# Nanobody design against 7,8-dihydroneopterin aldolase

Target, 7,8-dihydroneopterin aldolase from Cyanophyceae: MDILHVKGIRGYGYTGYFDAEQSLGQWFEVDLTFWLDLSVAGKSDDLDDTLDYGQAATITQEIIKTSKFKMVERLADAIATAMLDLDPVDKVKVCLTKCQPPIPEFEGEIQLEIVRSRS

Starting nanobody: EVQLVESGGGLVQPGGSLRLSCTTSTSISSFSFVGWYRQAPGKQRELVASIDFRGRIVYADSMKGRFTISRDNARNTVFLEMNNLTTEDTAVYYCNAALARGVKIKAEYWGQGTQVTVSS

Folding the sequences together gives this model.
């Protein structure tokens, strides 16, 4: 299986545990990793034979911007579910970063990675 | 134990102004968010305004331009300046502080509330 990355998807979103956090919003960053067979498009030179990675990025951005979940796990799962609806995606990893977590004196980020497959 | 004490509520005529204060028993910069909620009779409690530890401020859309939140870190006090009050602003106003120390260490603290009544 070959790998395709879509990295650096940024969106200002309103997923957060606290009401004030959801109202204020924050930046999220998503990297997607797809396991797929790239050999068909590599031989055919045909746009119809590969993942529409532009659509993947756009859908991910829209989910970030419009969702109001409490948990980042739920946001990541919603993104993965949407990615698995794309042809020819069978397996995806979603790496979701909460860039400004509301933890006093903590200057870092919160990042989770999930892997999902078609059942 | 974290305690929040509100003051400054009262009766005011429509078009009037009030300033609410909330004093915390601990440093307000140690909370993720400190701010104000309100609850009118028969309504759900709603966010009015909040300020995070980085100094970012959020207002509910209906309060923008009429209300101002501010803080005095030295006195552990957060303020809500309320202008152009209408009868729709009649509610109990609650100070709220929210704290996250991680994913699972999350807490919210509430004051007892202060009544604001806008009537002729």
């Amino acid at each position: 299986m070959d790998i395709l990355h879509v990295k650096g998807i940024r969106g200002y979103g309103y997923t957060g545990y606290f009401d004030a956090e959801q109202s204020l919003g924050q930046w999220f960053e998503v990297d997607l990793t797809f396991w797929l067979d790239l050999s068909v498009a590599g031989k055919s030179d045909d746009l119809d034979d590969t993942l529409d990675y532009g659509q993947a990025a756009t859908i991910t951005q829209e989910i970030i911007k419009t969702s109001k979940f409490k948990m980042v796990e739920r946001l990541a799962d919603a993104i993965a579910t949407a990615m698995l609806d794309l042809d020819p995606v069978d397996k995806v990893k979603v790496c979701l970063t909460k860039c400004q977590p509301p933890i006093p004196e903590f200057e870092g980020e919160i990042q989770l990675e999930i892997v999902r497959s078609r059942s | 134990e974290v305690q929040l004490v509100e003051s400054g509520g009262g009766l005011v005529q429509p078009g009037g102004s009030l300033r609410l204060s909330c004093t915390t028993s601990t440093s307000i910069s140690s909370f993720s968010f400190v701010g104000w909620y309100r609850q009118a009779p028969g309504k759900q409690r709603e966010l009015v305004a909040s300020i995070d530890f980085r100094g970012r401020i959020v207002y509910a859309d209906s309060m923008k331009g009429r209300f101002t939140i501010s803080r005095d870190n030295a006195r552990n006090t957060v303020f809500l300046e309320m202008n152009n009050l209408t009868t729709e602003d009649t509610a109990v106003y609650y100070c709220n502080a929210a704290l996250a120390r991680g994913v699972k260490i999350k807490a919210e603290y509430w004051g007892q509330g202060t009544q604001v009544t806008v009537s002729s």

The site centred on two stretches of the target, Tyr17 to Leu24 and the proline-rich loop from Gln100 to Pro104. Residues are numbered sequentially along each chain, without an antibody numbering scheme. The binder's Phe33 bridged both stretches, its CDR2 met the proline-rich loop and the helix bearing Leu24, and its CDR3 gathered around target Phe18.

All structures and binding outcomes here were computed, and none was measured. Each candidate was made by mutating the incumbent, the best binder so far, and was then compared with it.

Candidate 1. Phe31Leu, Lys104Tyr and Lys106Tyr together gave predicted binding superior to that of the starting nanobody. In CDR3, Lys104 had made no lasting contact, whereas Tyr104 lay against target Met71 and Glu73 and hydrogen-bonded to the latter. Tyr106 kept the lysine's partners, target Tyr17 and Phe18, now offering them an aromatic ring. Position 31 in CDR1 stayed peripheral, and binder Val103 picked up target Ile110. The new Tyr104 contacts were a plausible source of the gain, though no mutation was isolated. All three were carried forward.

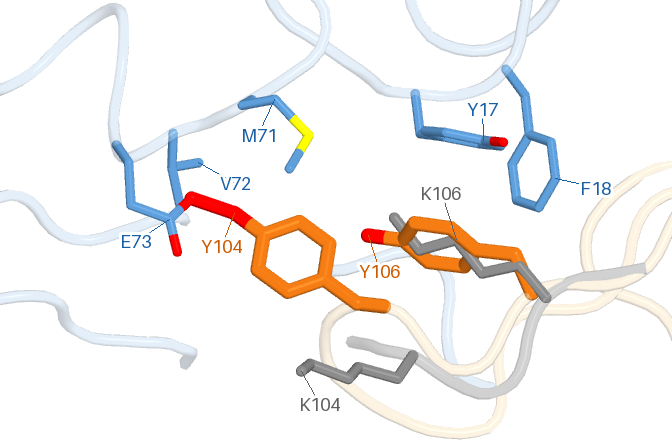
Lys104Tyr and Lys106Tyr, with old side chains in gray, new ones in orange and target Tyr17, Phe18, Met71 and Glu73 in blue. Dashes in these pictures mark polar contacts in a single prediction; the text follows the consensus of the predictions, so the two can differ.

Candidate 2. Ala100Gln, in CDR3, likely won on predicted binding. Alanine had touched target Phe18 and Pro102, and the longer glutamine also reached Ile103. The binder's Phe33 and Asp52 gained contact with target Pro102 and Leu24, respectively. A slender, flexible side chain apparently filled spare room between Phe18 and the proline-rich loop. This candidate became the incumbent.

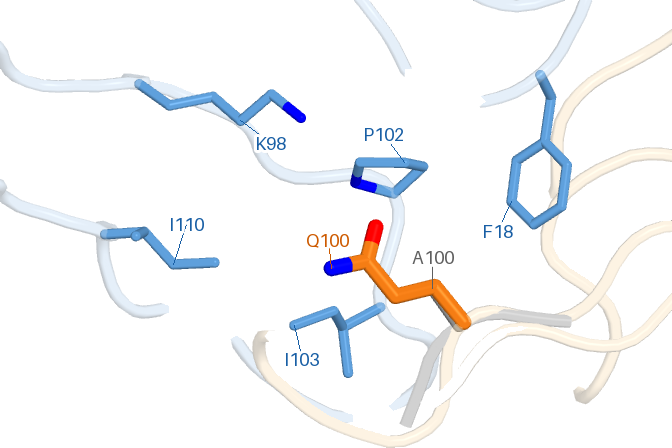
Ala100Gln with target Phe18, Pro102 and Ile103.

Candidate 3. The model suggested that Leu31Gln, Ser32Thr and Phe53Ile left affinity far lower than before. Ser32 in CDR1 had hydrogen-bonded to the backbone of target Pro102, and Phe53 in CDR2 had covered target Pro102, Ile103 and Pro104. None of the new residues held a stable contact. Threonine and isoleucine both branch close to the backbone, which may have hindered a close fit to this loop. The incumbent stayed.

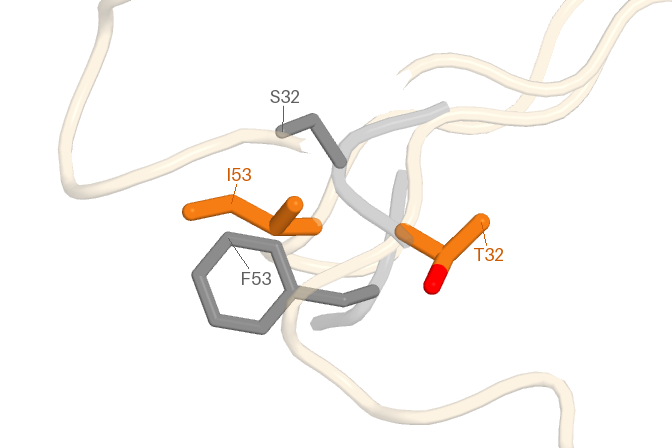
Ser32Thr and Phe53Ile, with the old binder laid onto the new pose and no target residue near enough to draw.

Candidate 4. Introduced together, Phe33Met, Leu99Asn and Tyr104Phe severely compromised predicted affinity. Met33 kept target Ala20, Glu21 and Leu24 but lost Phe18 and Pro102, so it no longer bridged the site. Polar Asn99 only grazed target Pro104, where leucine had rested. Phe104, lacking a hydroxyl, lost both the hydrogen bond to target Glu73 and the contact with Met71. Any of these losses could have contributed, and the set was dropped.

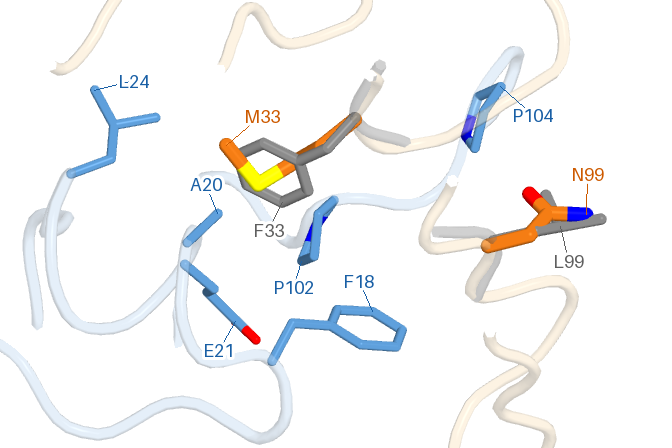
Phe33Met and Leu99Asn with target Phe18, Ala20, Pro102 and Pro104.

Candidate 5. The Ser30Val, Phe33Met and Tyr104Asn variant was predicted to be inferior to the incumbent. Val30, like serine, remained at the fringe near target Pro104. Met33 again gave up target Phe18 and Pro102. Asn104 could form hydrogen bonds in principle but only brushed target Met71 and Glu73, suggesting that polarity without tyrosine's reach was insufficient. None of these mutations was kept.

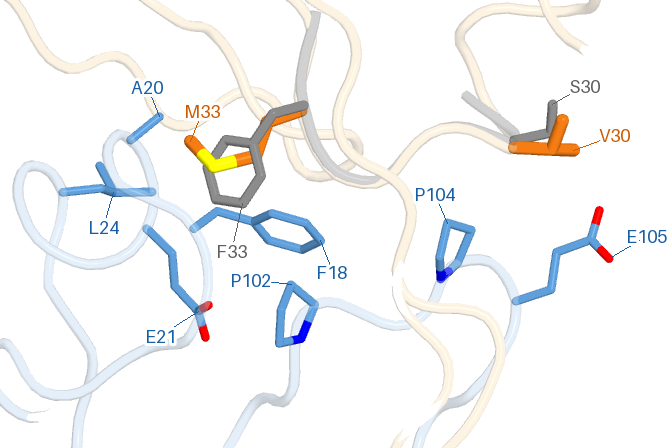
Ser30Val and Phe33Met with target Phe18, Pro102, Pro104 and Glu105.

Candidate 6. Phe53Leu with Ala98Asp came out ahead on computed binding. Leu53 retained target Pro102, Ile103 and Pro104, so that nonpolar patch did not require an aromatic partner. Asp98 in CDR3 touched target Phe18, as alanine had. Binder Arg56 gained a hydrogen bond to the backbone of target Gly25, but the contacts at the mutated positions did not explain the improvement. Both mutations entered the incumbent.

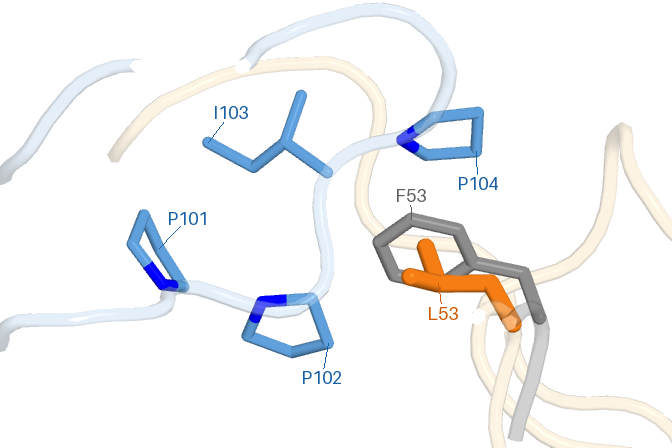
Phe53Leu with target Pro102, Ile103 and Pro104.

Candidate 7. Asp98Ala, Gln100Ala and Tyr104Lys, all reversions, left modelled affinity much lower. Both alanines still touched target Phe18, but Ala100 fell short of Ile103. Lys104 did not engage target Met71 or Glu73, despite a charge complementary to the glutamate. The binder also lost contacts with target Asp19, Leu24 and Ile110, suggesting a general loosening. The incumbent was retained.

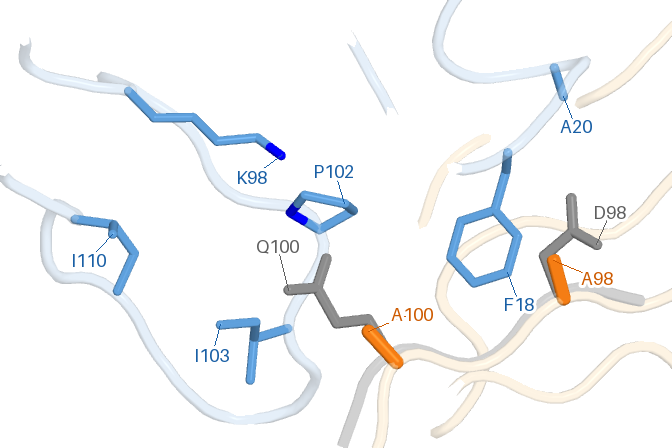
Asp98Ala and Gln100Ala with target Phe18, Ala20 and Ile103.

Candidate 8. Ser50Asp, in CDR2, sharply reduced predicted affinity. Serine had only skimmed target Ala20, and aspartate pressed against it. Binder Arg56 gained a hydrogen bond to target Tyr12, but binder Tyr37 lost target Asp19 and binder Glu108 lost target Phe18. A carboxylate was probably unwelcome against a methyl group flanked by the target's acidic Asp19 and Glu21. Serine stayed.

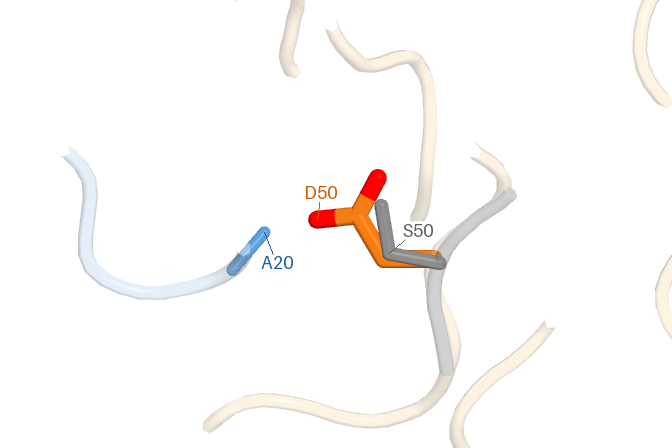
Ser50Asp with target Ala20.

Candidate 9. Arg54Ser with Gln100Ala was computed to bind less well than the incumbent. Arg54 in CDR2 had hydrogen-bonded to the backbone of target Gln100 and Pro101, whereas the short serine made no persistent contact. Binder Ala100 again missed target Ile103. Both mutations cut the binder's reach toward the proline-rich loop, a likely reason for the decline, and neither was adopted.

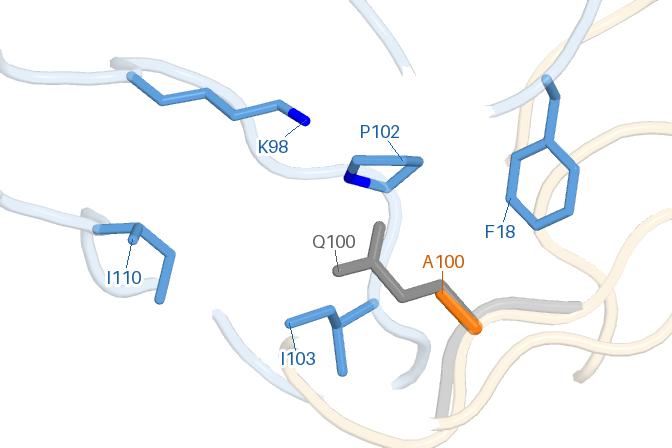
Gln100Ala with target Phe18, Pro102 and Ile103.

Candidate 10. Asp98Tyr lost by a wide margin on predicted binding. Tyrosine kept the aspartate's contact with target Phe18 and added Ala20, but binder Glu108 came away from Phe18. The ring may have crowded a spot already ringed by binder side chains, outweighing the extra contact. Aspartate was retained.

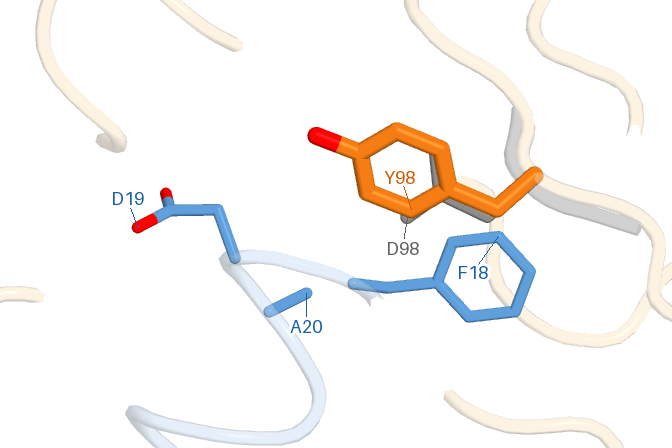
Asp98Tyr with target Phe18, Asp19 and Ala20.

Candidate 11. The model put affinity lower with Asp98Ala and Gln100Ala. Both positions still met target Phe18, but position 100 lost target Ile103 and binder Phe33 lost target Leu24. The drop was milder than for candidate 7, which differed only by also carrying Tyr104Lys. That comparison pointed to a contribution from Tyr104 itself. The incumbent was unchanged.

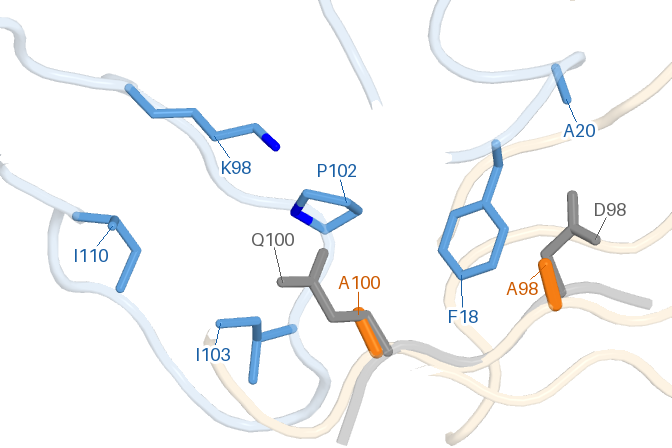
Asp98Ala and Gln100Ala with target Phe18, Pro102 and Ile103.

Candidate 12. Ser32Lys gave a greatly weakened predicted affinity. Lysine reached target Phe18 and formed a salt bridge with Glu21, but it gave up serine's hydrogen bond to the Pro102 backbone and brought its charge close to target Lys98. The binder's Phe33, Leu53 and Leu99 each lost contact with part of the proline-rich loop. Bulk and repulsion apparently cost more than the salt bridge returned, and serine was kept.

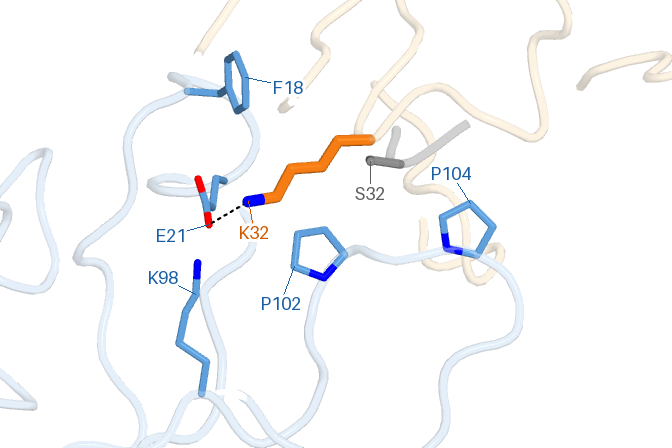
Ser32Lys with target Phe18, Glu21, Lys98 and Pro102.

Candidate 13. The Ser50Pro and Asp52Asn variant was about level with the incumbent in predicted binding. Pro50 settled against target Ala20 and Leu24, a nonpolar match that serine had lacked, and Asn52 touched Leu24 as aspartate had. Binder Arg56 traded its hydrogen bond to target Gly25 for bonds to Tyr12 and Leu24, while binder Leu53 and Arg54 loosened their hold on the proline-rich loop. Gains and losses seemed to cancel, so the incumbent stood.

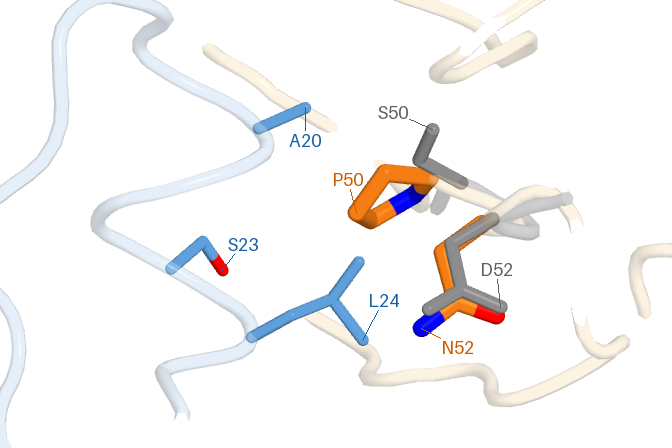
Ser50Pro and Asp52Asn with target Ala20, Ser23 and Leu24.

Candidate 14. Gln100Ser with Arg101Leu fell behind on modelled binding. Like alanine, serine touched target Phe18 without reaching Ile103. Leu101 also lost the arginine's faint contact with that isoleucine. The result fitted a need for length at binder position 100, although Arg101Leu may have shared the cost. The pair was discarded.

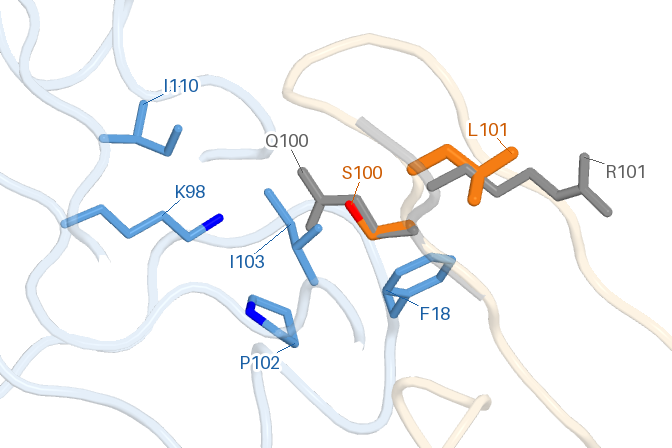
Gln100Ser and Arg101Leu with target Phe18, Pro102 and Ile103.

Candidate 15. Gly102Ser, in CDR3, left predicted affinity roughly where it was. Glycine and serine each made only glancing contact with target Ile103, so the position appeared to lie at the interface's edge, with room for a small side chain. The incumbent kept its glycine.

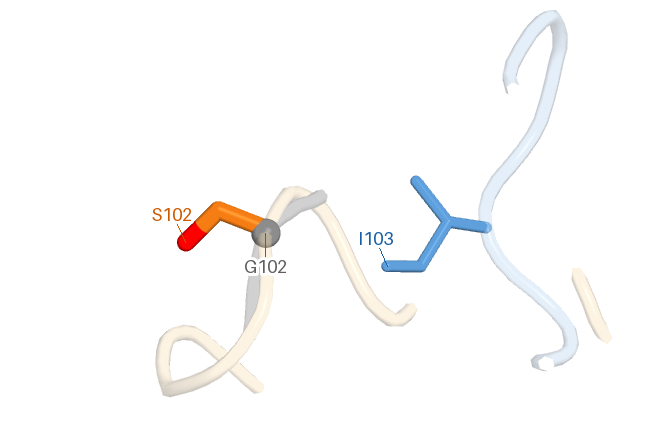
Gly102Ser with target Ile103.

Candidate 16. Asp98Leu with Gln100Tyr was expected to compromise affinity heavily. The original residues had both touched target Phe18, with glutamine also meeting Ile103. The variant could not be placed reliably on the target, so its contacts were uncertain. Added bulk near Phe18 was a possible cause. Neither mutation was carried forward.

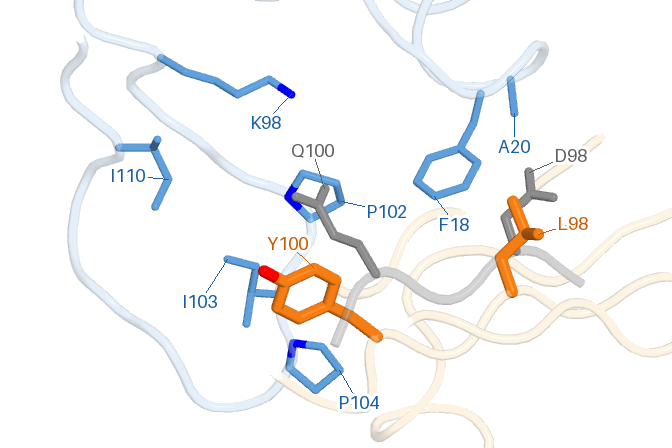
Asp98Leu and Gln100Tyr with target Phe18, Ala20, Pro102 and Ile103.

Candidate 17. Gly102Ala, Val103Met and Tyr106Ile gave inferior computed binding. Ala102 remained marginal, and Ile106 kept tyrosine's contacts with target Tyr17 and Phe18. Met103 left target Ile110, valine's partner, for faint contact with Val72 and Glu73, and binder Tyr104 no longer lay against Glu73. The longer methionine may have shifted this part of CDR3, though it was not tested alone. The incumbent stayed.

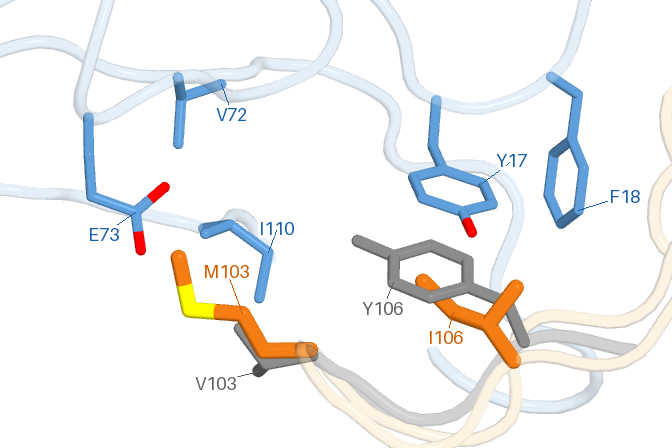
Val103Met and Tyr106Ile with target Tyr17, Phe18, Glu73 and Ile110.

Candidate 18. Gln100Phe lost heavily on predicted binding. Phenylalanine touched the same target residues as glutamine, Phe18 and Ile103, but binder Val103 lost target Ile110. That change alone hardly explained so large a drop; the rigid ring may have fitted poorly where a flexible chain could adapt. Glutamine was retained.

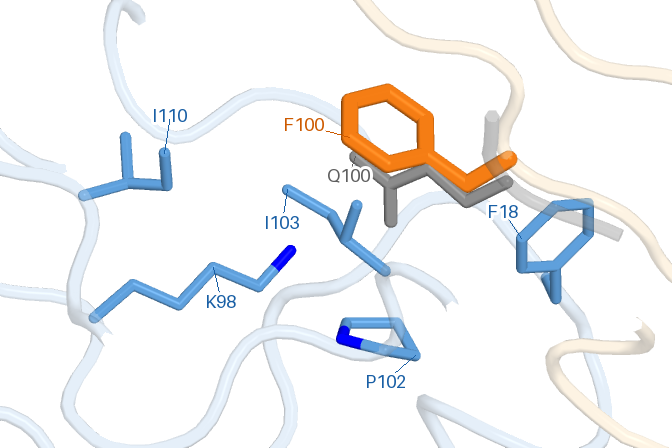
Gln100Phe with target Phe18, Ile103 and Ile110.

The best design overall was candidate 6, carrying Phe31Leu, Phe53Leu, Ala98Asp, Ala100Gln, Lys104Tyr and Lys106Tyr. Its interface was modelled with confidence, and its predicted binding was far better than the starting nanobody's.

Final sequence: EVQLVESGGGLVQPGGSLRLSCTTSTSISSLSFVGWYRQAPGKQRELVASIDLRGRIVYADSMKGRFTISRDNARNTVFLEMNNLTTEDTAVYYCNADLQRGVYIYAEYWGQGTQVTVSS

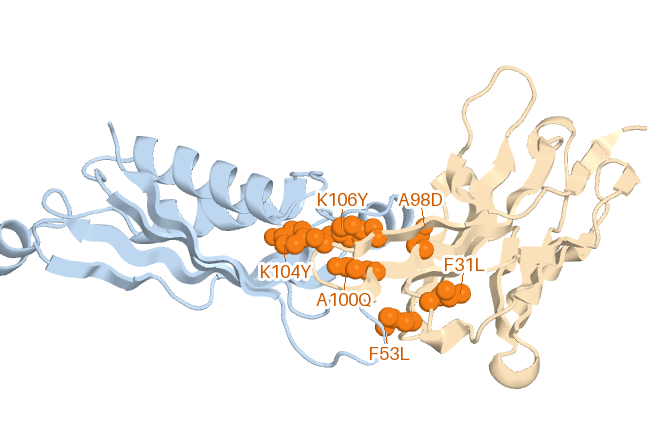
The final complex, with the target in pale blue, the binder in pale orange and side chains that differ from the start as orange spheres.

Against this target, the predictions favored a close fit to Phe18 and the proline-rich loop. On the binder, that meant a small hydrogen-bonding Ser32, an aromatic Phe33 bridging the two, and a slender Gln100 long enough to reach target Ile103. Tyr104 extended the interface to target Met71 and Glu73, using both ring and hydroxyl. Support came from nonpolar Leu53 and Leu99 on the loop, Val103 on target Ile110, Tyr106 beside target Tyr17 and Phe18, and the backbone hydrogen bonds of Arg54 and Arg56, although these roles were not tested singly. Asp98 was kept without a clear rationale. Gly102Ser and the Ser50Pro and Asp52Asn pair were tolerated.

The predictions disfavored aromatic bulk at binder positions 98 and 100, lysine at 32 and aspartate at 50. Variants that shortened Gln100, replaced Phe33 or Tyr104, or combined Thr32 with Ile53 also fared worse. A new contact, even a salt bridge, was generally a poor trade when it disturbed the existing fit around target Phe18 and Pro102.